The target was a Pleckstrin Homology (PH) domain-containing protein from Actinomycetes.

Target sequence: MPSIELDRERSVLRVTFSAFERLMMLRRRPLEVPFAAVTTVSAEPGWTSQVLGIRKGLVVSGYLKLATFRHPDGTRRLVTMRRGRPLLRIRLSQQTYDELLLSTPEAPALATALDRARGVSS

Starting minibinder: GRRVARIYVRYYYYSKRGRISRRIRRVRRALVRFIENAADAPRTYYFVWNDDDDTVIITATVVVVD

This is the structural model for those sequences.
């Protein structure tokens, strides 16, 4: 699973991927997005089926998604989603991805913290 | 008795270039290791890996054999 932190000094959300995730998703660097770019954030109890249009990465049917997606409607998503884990959903404005879907046991706490942090920065 | 797992793997590779690259071999090797380390329940896993030029599909069926 990725490491997710709020860098309050720089006002950015930072997502750091494991070596396996980097290989599967063909990424070299952490993903950073400004708090001000976050339009909504929520935590969900688990897996969502709304993710279509794999571009780069790994899908394990019904179990794991480590990939970027471009939905037929044009929505671009970066997804690190595992069955049986809480899901952090982050909608973004003016970024490479329109939405981040990140499985983490800390999803509820991170959703609360990021929502508060983005409200201050807005 | 002791639980023993057998893994039956079927591999499909599709490329615009018609060849398997060093990168794809690394991906395939990492996927096999992932299956071997994570596959603990009896089920079929469908792995689809994709980039611009290549697609790797792996079906892995894990069974418990007594």
């Amino acid at each position: 699973m990725p490491s997710i932190e709020l860098d309050r000094e720089r006002s950015v959300l930072r997502v750091t991927f494991s070596a396996f995730e980097r290989l599967m998703m063909l990424r070299r660097r952490p993903l950073e997005v400004p708090f001000a770019a976050v339009t909504t954030v929520s935590a969900e109890p688990g897996w969502t089926s709304q993710v279509l249009g794999i571009r780069k990465g790994l899908v394990v049917s019904g179990y794991l998604k480590l990939a970027t997606f471009r939905h037929p409607d044009g929505t671009r998503r970066l997804v690190t989603m595992r069955r049986g884990r809480p899901l952090l959903r982050i909608r973004l404005s003016q970024q490479t991805y329109d939405e981040l879907l990140l499985s983490t046991p800390e999803a509820p706490a991170l959703a609360t913290a990021l929502d508060r942090a983005r409200g201050v920065s807005s | 008795g002791r639980r023993v797992a057998r893994i039956y793997v079927r591999y499909y590779y599709y490329s615009k270039r018609g060849r398997i690259s060093r990168r794809i071999r690394r991906v395939r090797r990492a996927l096999v290791r992932f299956i071997e380390n994570a596959a603990d329940a009896p089920r079929t896993y469908y792995f689809v890996w994709n980039d611009d030029d290549d697609t790797v599909i792996i079906t892995a069926t894990v069974v418990v054999v007594d």

Every structure and every shift in binding described here came from computation, and none was checked by experiment.

The first mutant carried Y45R and W49F, both on the binder's second strand. Y45 had rested on the target's V60, while W49 had touched target residues M24, L26, G57 and L58 and hydrogen-bonded to the M24 backbone. The pair came out behind the starting design in the prediction and was dropped. F49 touched only M24 and lacked the hydrogen bond. R45 kept V60 and bonded to the target's S61 backbone, but sat near the like charge of target R83. Either the smaller ring or the repulsion could have been responsible.

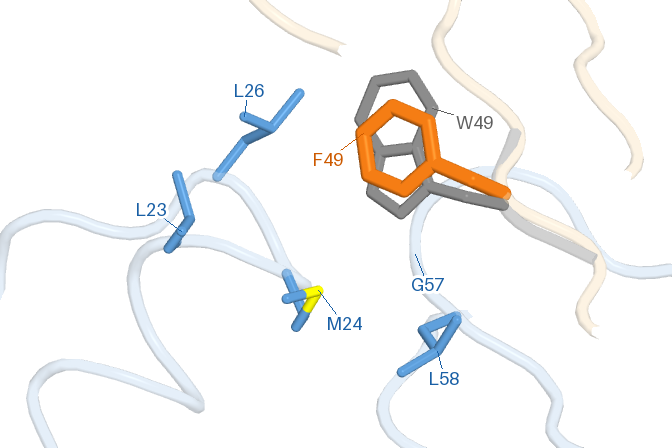
W49F beside target residues L23, M24, L26, G57 and L58, with the old side chain in gray, the new one in orange and the target in blue. The close-ups each come from a single predicted structure, whose polar contacts are dashed; the text counts only contacts that most of the models share.

Further along that strand, D51Y replaced an aspartate that only grazed the target's L26, R55 and K56. The predicted effect was neutral, so the starting sequence remained the working design. The tyrosine settled against L26 and K56, but these added contacts apparently counted for little.

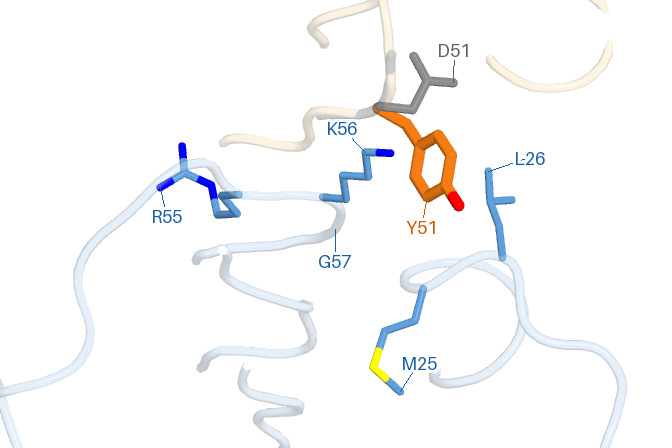
D51Y with target residues M25, L26, R55, K56 and G57.

A5R changed a binder loop residue that had no lasting contact with the target. This mutant came out ahead in the prediction and became the working design. R5 made no lasting contact either, so its own interactions did not explain the gain. The second strand, however, was now modelled two residues out of its former register. The binder's Y46 paired with the backbone of target V59 instead of S61, and its F47 took over from W49 against M24, G57 and L58. That rearrangement may have mattered.

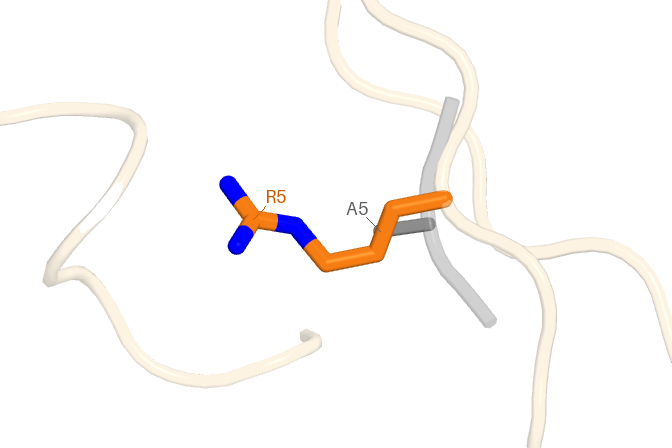
A5R, with the old binder laid onto the new pose and no target residue near enough to draw.

On the binder's helix, F34R put a charged side chain in place of a ring that lay against the target's F20. The prediction was essentially unchanged, and F34 stayed. Arginine also leaned on F20, its long aliphatic stem perhaps standing in for the ring.

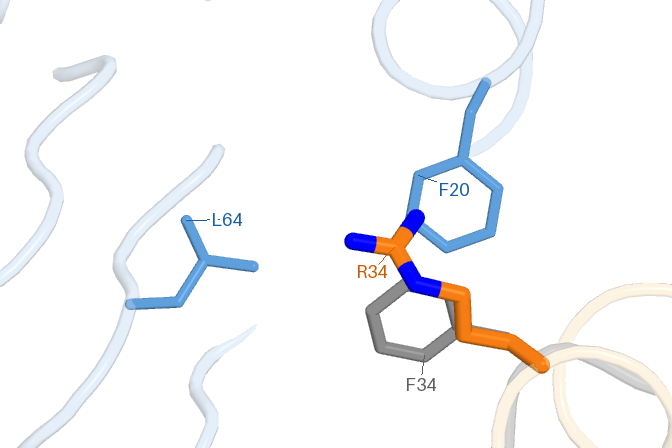
F34R next to target residues F20 and L64.

R43M and F47M were tried together on the second strand. R43 had touched the target's V60 and Y63, and F47 had covered M24, G57 and L58. The mutant came out about level in the prediction and was not kept. M43 had no stable partner and M47 only brushed L58. The binder's L31 picked up target M24, which may have compensated, though the contacts did not fully explain why the losses cost so little.

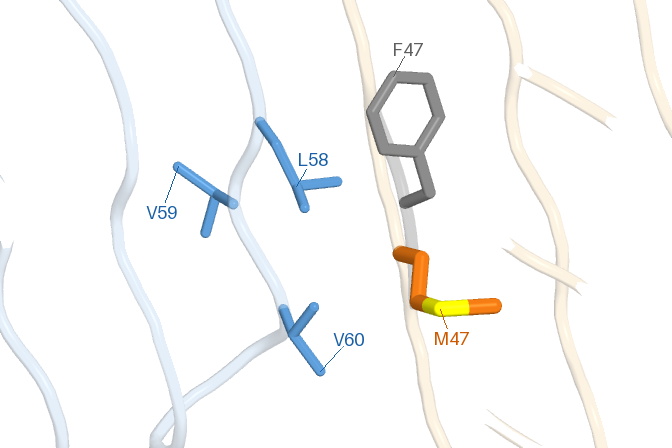
F47M near target residues L58, V59 and V60, with the old binder laid onto the new pose.

In the helix, I24R and R26M changed one residue that skimmed the target's L26 and another that rested on its L23. The predicted effect was negative, and the working design stood. R24 found no steady contact, and M26 scarcely reached L23. The binder also moved, its strand returning to the starting register, with Y46 opposite target S61. A looser hold by the helix may have allowed this, but neither change was tested alone.

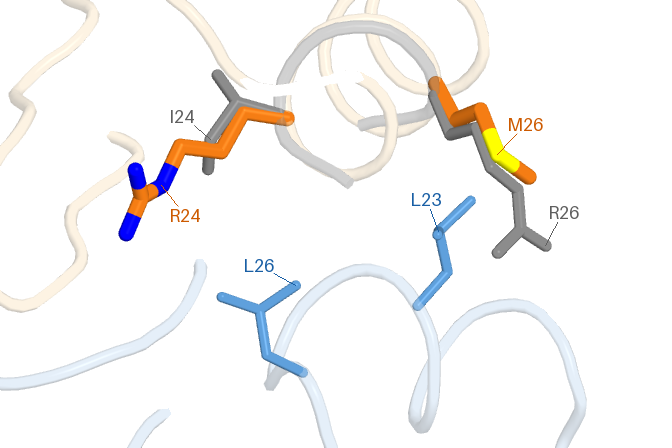
R26M and I24R with target residues L23 and L26.

The next mutant combined W49L with V65H. W49 by then lay against the target's L26 and K56, while V65, on the binder's third strand, had no regular contact. Together the changes were expected to help, and both entered the working design. L49 kept the same partners, and H65 stayed out of the interface. Nearby, the binder's F47 gained target L26, and its N50 gained a backbone hydrogen bond to target R55. The smaller leucine may have let its neighbours settle closer, although a contribution from H65 could not be excluded.

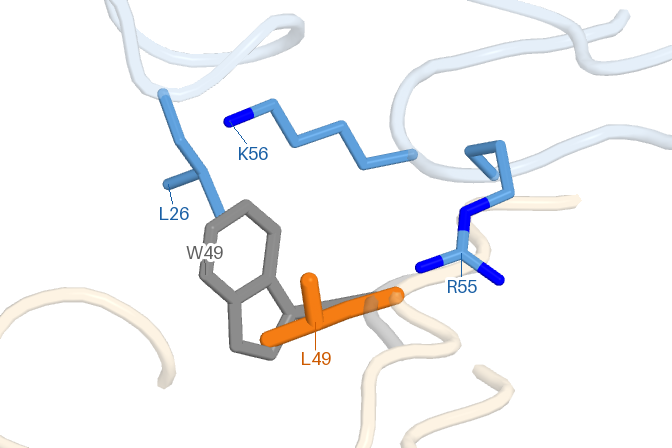
W49L alongside target residues L26, R55 and K56.

F47W and L49V followed, on the same face of the strand. F47 had contacted the target's M24, L26 and G57, and L49 its L26 and K56. The predicted effect was positive, and both changes were carried forward. W47 kept the phenylalanine's partners, added L58 and hydrogen-bonded to the M24 backbone, much as W49 had done at the start. V49 touched only K56, and the binder's Y46 gained target I54. Tryptophan probably suited this site because its broad ring could cover nonpolar surface while its NH reached a backbone carbonyl, though its effect was not isolated.

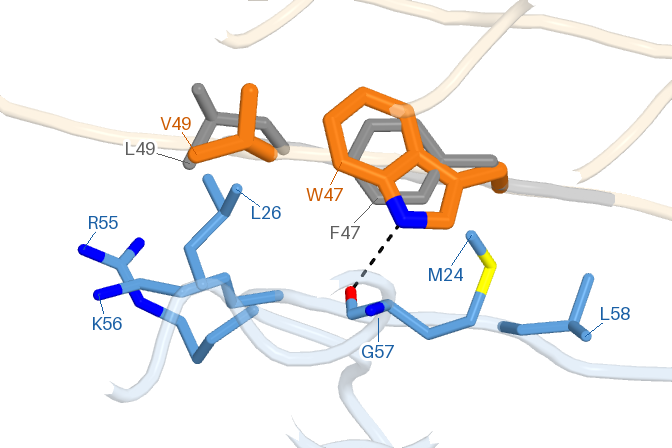
F47W and L49V among target residues M24, L26, R55, K56, G57 and L58.

R26L and W47V altered the helix residue resting on target L23 and the tryptophan spanning M24, L26, G57 and L58. The mutant fell far behind in the prediction and was discarded. The new leucine hardly met L23, and V47 retained only L58, with no hydrogen bond to M24. The binder's T44 also lost its backbone pairing with target S61. Valine was probably too small for the site, but the change at position 26 may have shared the blame.

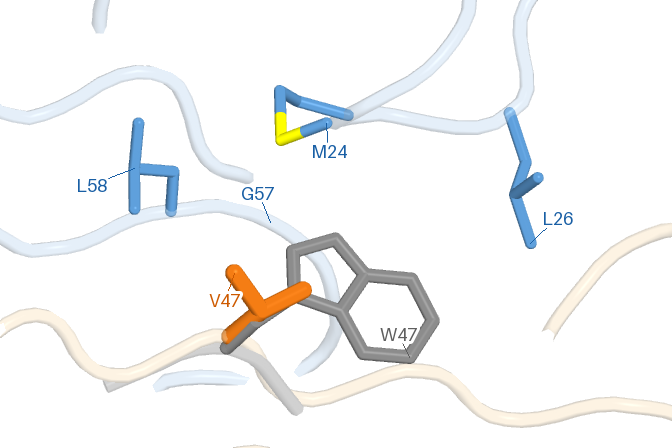
W47V with target residues M24, L26, G57 and L58.

R43V, made alone, shortened a strand residue that had lain against the target's V60. It was expected to hurt badly, so R43 was retained. V43 had no persistent contact, and the binder shifted. Its T44, Y45 and Y46 lost contacts with target S61, V60 and I54 respectively, while its R5, I7 and Y8 met the target around S61 and Y63. Arginine may have steadied this end of the strand. Yet methionine had also lost V60 without a net penalty, in an earlier design and alongside F47M, so the need for that contact seemed to depend on context.

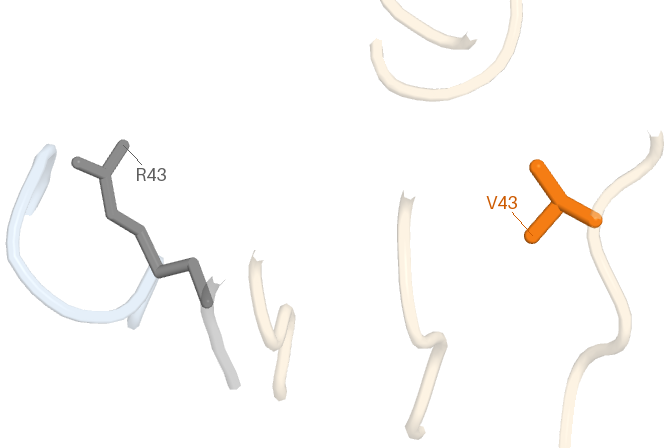
R43V, with the old binder superimposed on the new pose and no target residue close enough to show.

V49W returned tryptophan to a position where valine touched only the target's K56. The prediction hardly moved, and V49 stayed. The larger ring reached L26 as well as K56, but with W47 already covering L26, the extra bulk probably had little to add.

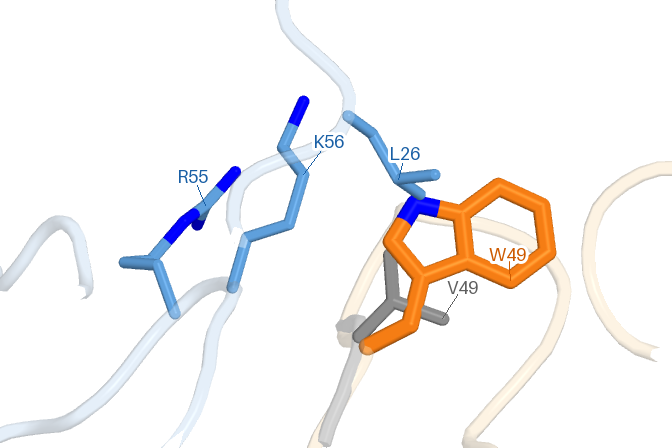
V49W beside target residues L26, R55 and K56.

Y45L exchanged the binder's tyrosine on target V60 for a branched aliphatic residue. The predicted effect was strongly negative, and the change was rejected. L45 still touched V60 and added L58, and other binder residues gained contacts too, so the contacts alone did not account for the result. The flat aromatic ring may have fitted the target's strand in a way leucine could not.

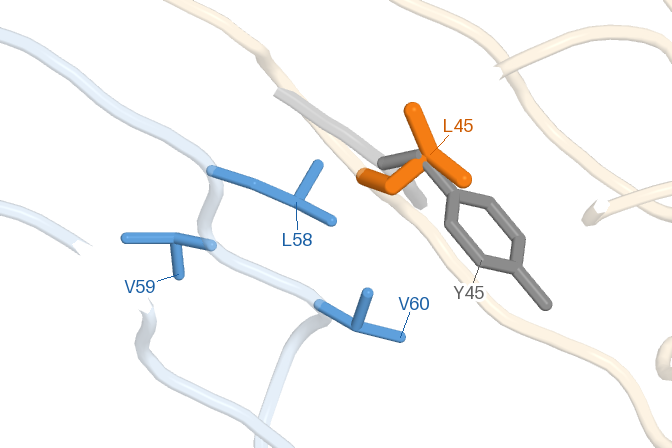
Y45L with target residues L58, V59 and V60.

F34L and Y45M changed the helix residue touching the target's F20 and L64 and the strand residue over its V60. This mutant came out far behind in the prediction and was set aside. L34 made only glancing contact with F20, L58 and V60, while M45 kept V60. Either change could have been costly, but the result fitted the idea that position 45 needed a ring, since merely reaching V60 had not sufficed for leucine.

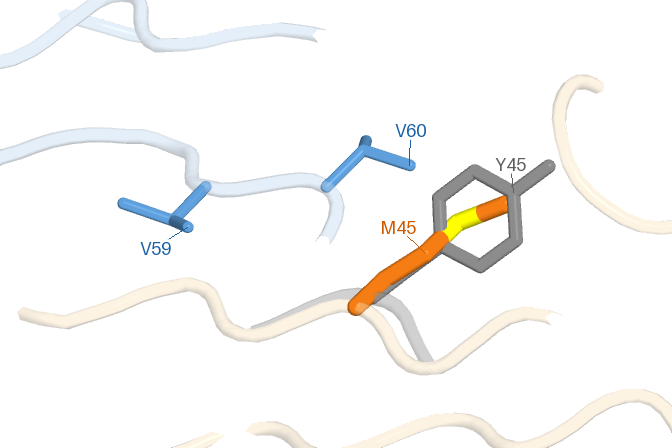
Y45M near target residues V59 and V60.

V48N and V49L changed adjacent strand residues. V48 had touched the target's I54 and paired with the backbone of G57, and V49 had touched K56. They were expected neither to help nor to hurt, and the working design was left alone. N48 preserved both interactions, and L49 added target L26. Backbone pairing does not require a particular side chain, which probably explained the tolerance at position 48.

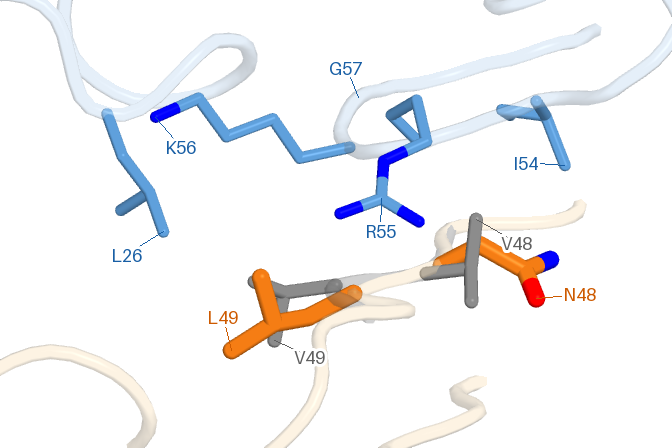
V48N and V49L with target residues L26, I54, R55, K56 and G57.

L31M came with Y46K. In the helix, L31 had met the target's L58, and on the strand, Y46 had touched I54 and paired with the V59 backbone. The prediction was about even, and neither change was adopted. M31 contacted target M24 instead, while K46 lost I54 but kept the backbone bond. That bond seemed to matter more than the ring, and methionine appeared to be an adequate nonpolar substitute at position 31.

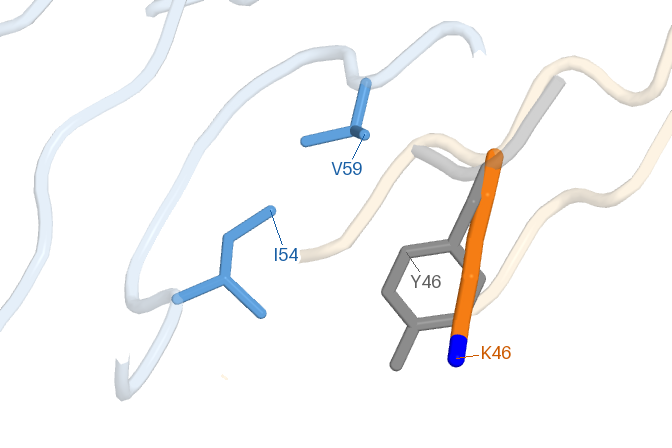
Y46K beside target residues I54 and V59.

R23K and L31Y both lay in the helix. R23 had rested on the target's L26 and hydrogen-bonded to its backbone, and L31 had touched L58. The pair was expected to hurt considerably and was not kept. K23 still touched L26 but lost the bond, and although Y31 stayed on L58, the binder's V27 came away from target M24. Lysine may have lacked arginine's reach, or the bulky tyrosine may have wedged the helix outward.

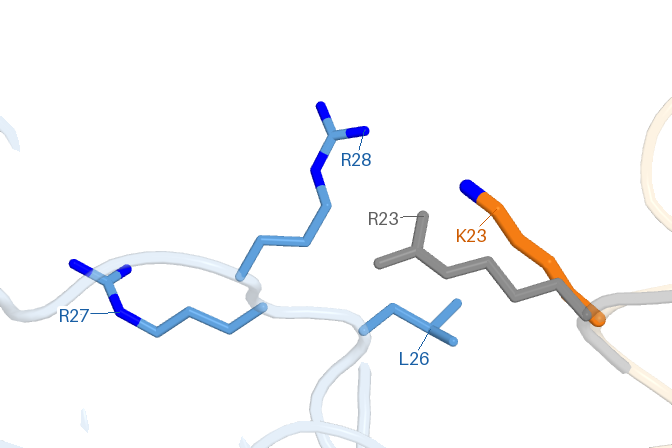
R23K with target residues L26, R27 and R28.

The best design overall therefore carried A5R, F47W, V65H and, by way of leucine, W49V. It came out far ahead of the start in the prediction, and its interface was modelled with confidence.

Final sequence: GRRVRRIYVRYYYYSKRGRISRRIRRVRRALVRFIENAADAPRTYYWVVNDDDDTVIITATVVVHD

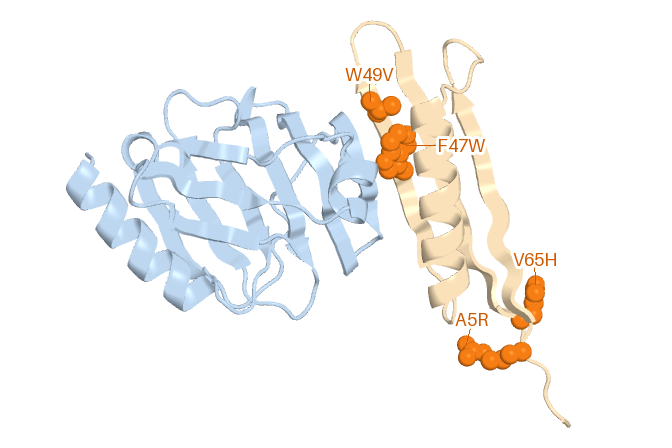
The whole final complex, with the target in pale blue, the binder in pale orange and the side chains that differ from the start as orange spheres.

What the predictions favored against this target was a binder strand paired along its R55 to S61 stretch, with a helix covering the adjoining nonpolar surface. Binder positions 44, 46, 48 and 50 supplied the backbone hydrogen bonds, and 46 and 48 accepted polar side chains. Between them, the preferred residues were tyrosine at 45, over target V60, and tryptophan at 47, spanning target M24, L26, G57 and L58 and bonding to the M24 backbone. Arginine was favored at 43, whereas position 49 tolerated valine, leucine or tryptophan. Arginine at 5 was also favored, without a direct contact to explain it.

On the helix, the predictions favored arginines at 23 and 26, against the target's L26 and L23, and moderately sized nonpolar residues at 27 and 31. Position 34 called for a side chain able to reach target F20, as phenylalanine and arginine did. The clearest things to avoid were leucine at 45 and valine at 43. Paired changes also cast doubt on a small residue at 47, a positive charge at 45, leucine at 34, tyrosine at 31 and the replacement of R23 or R26.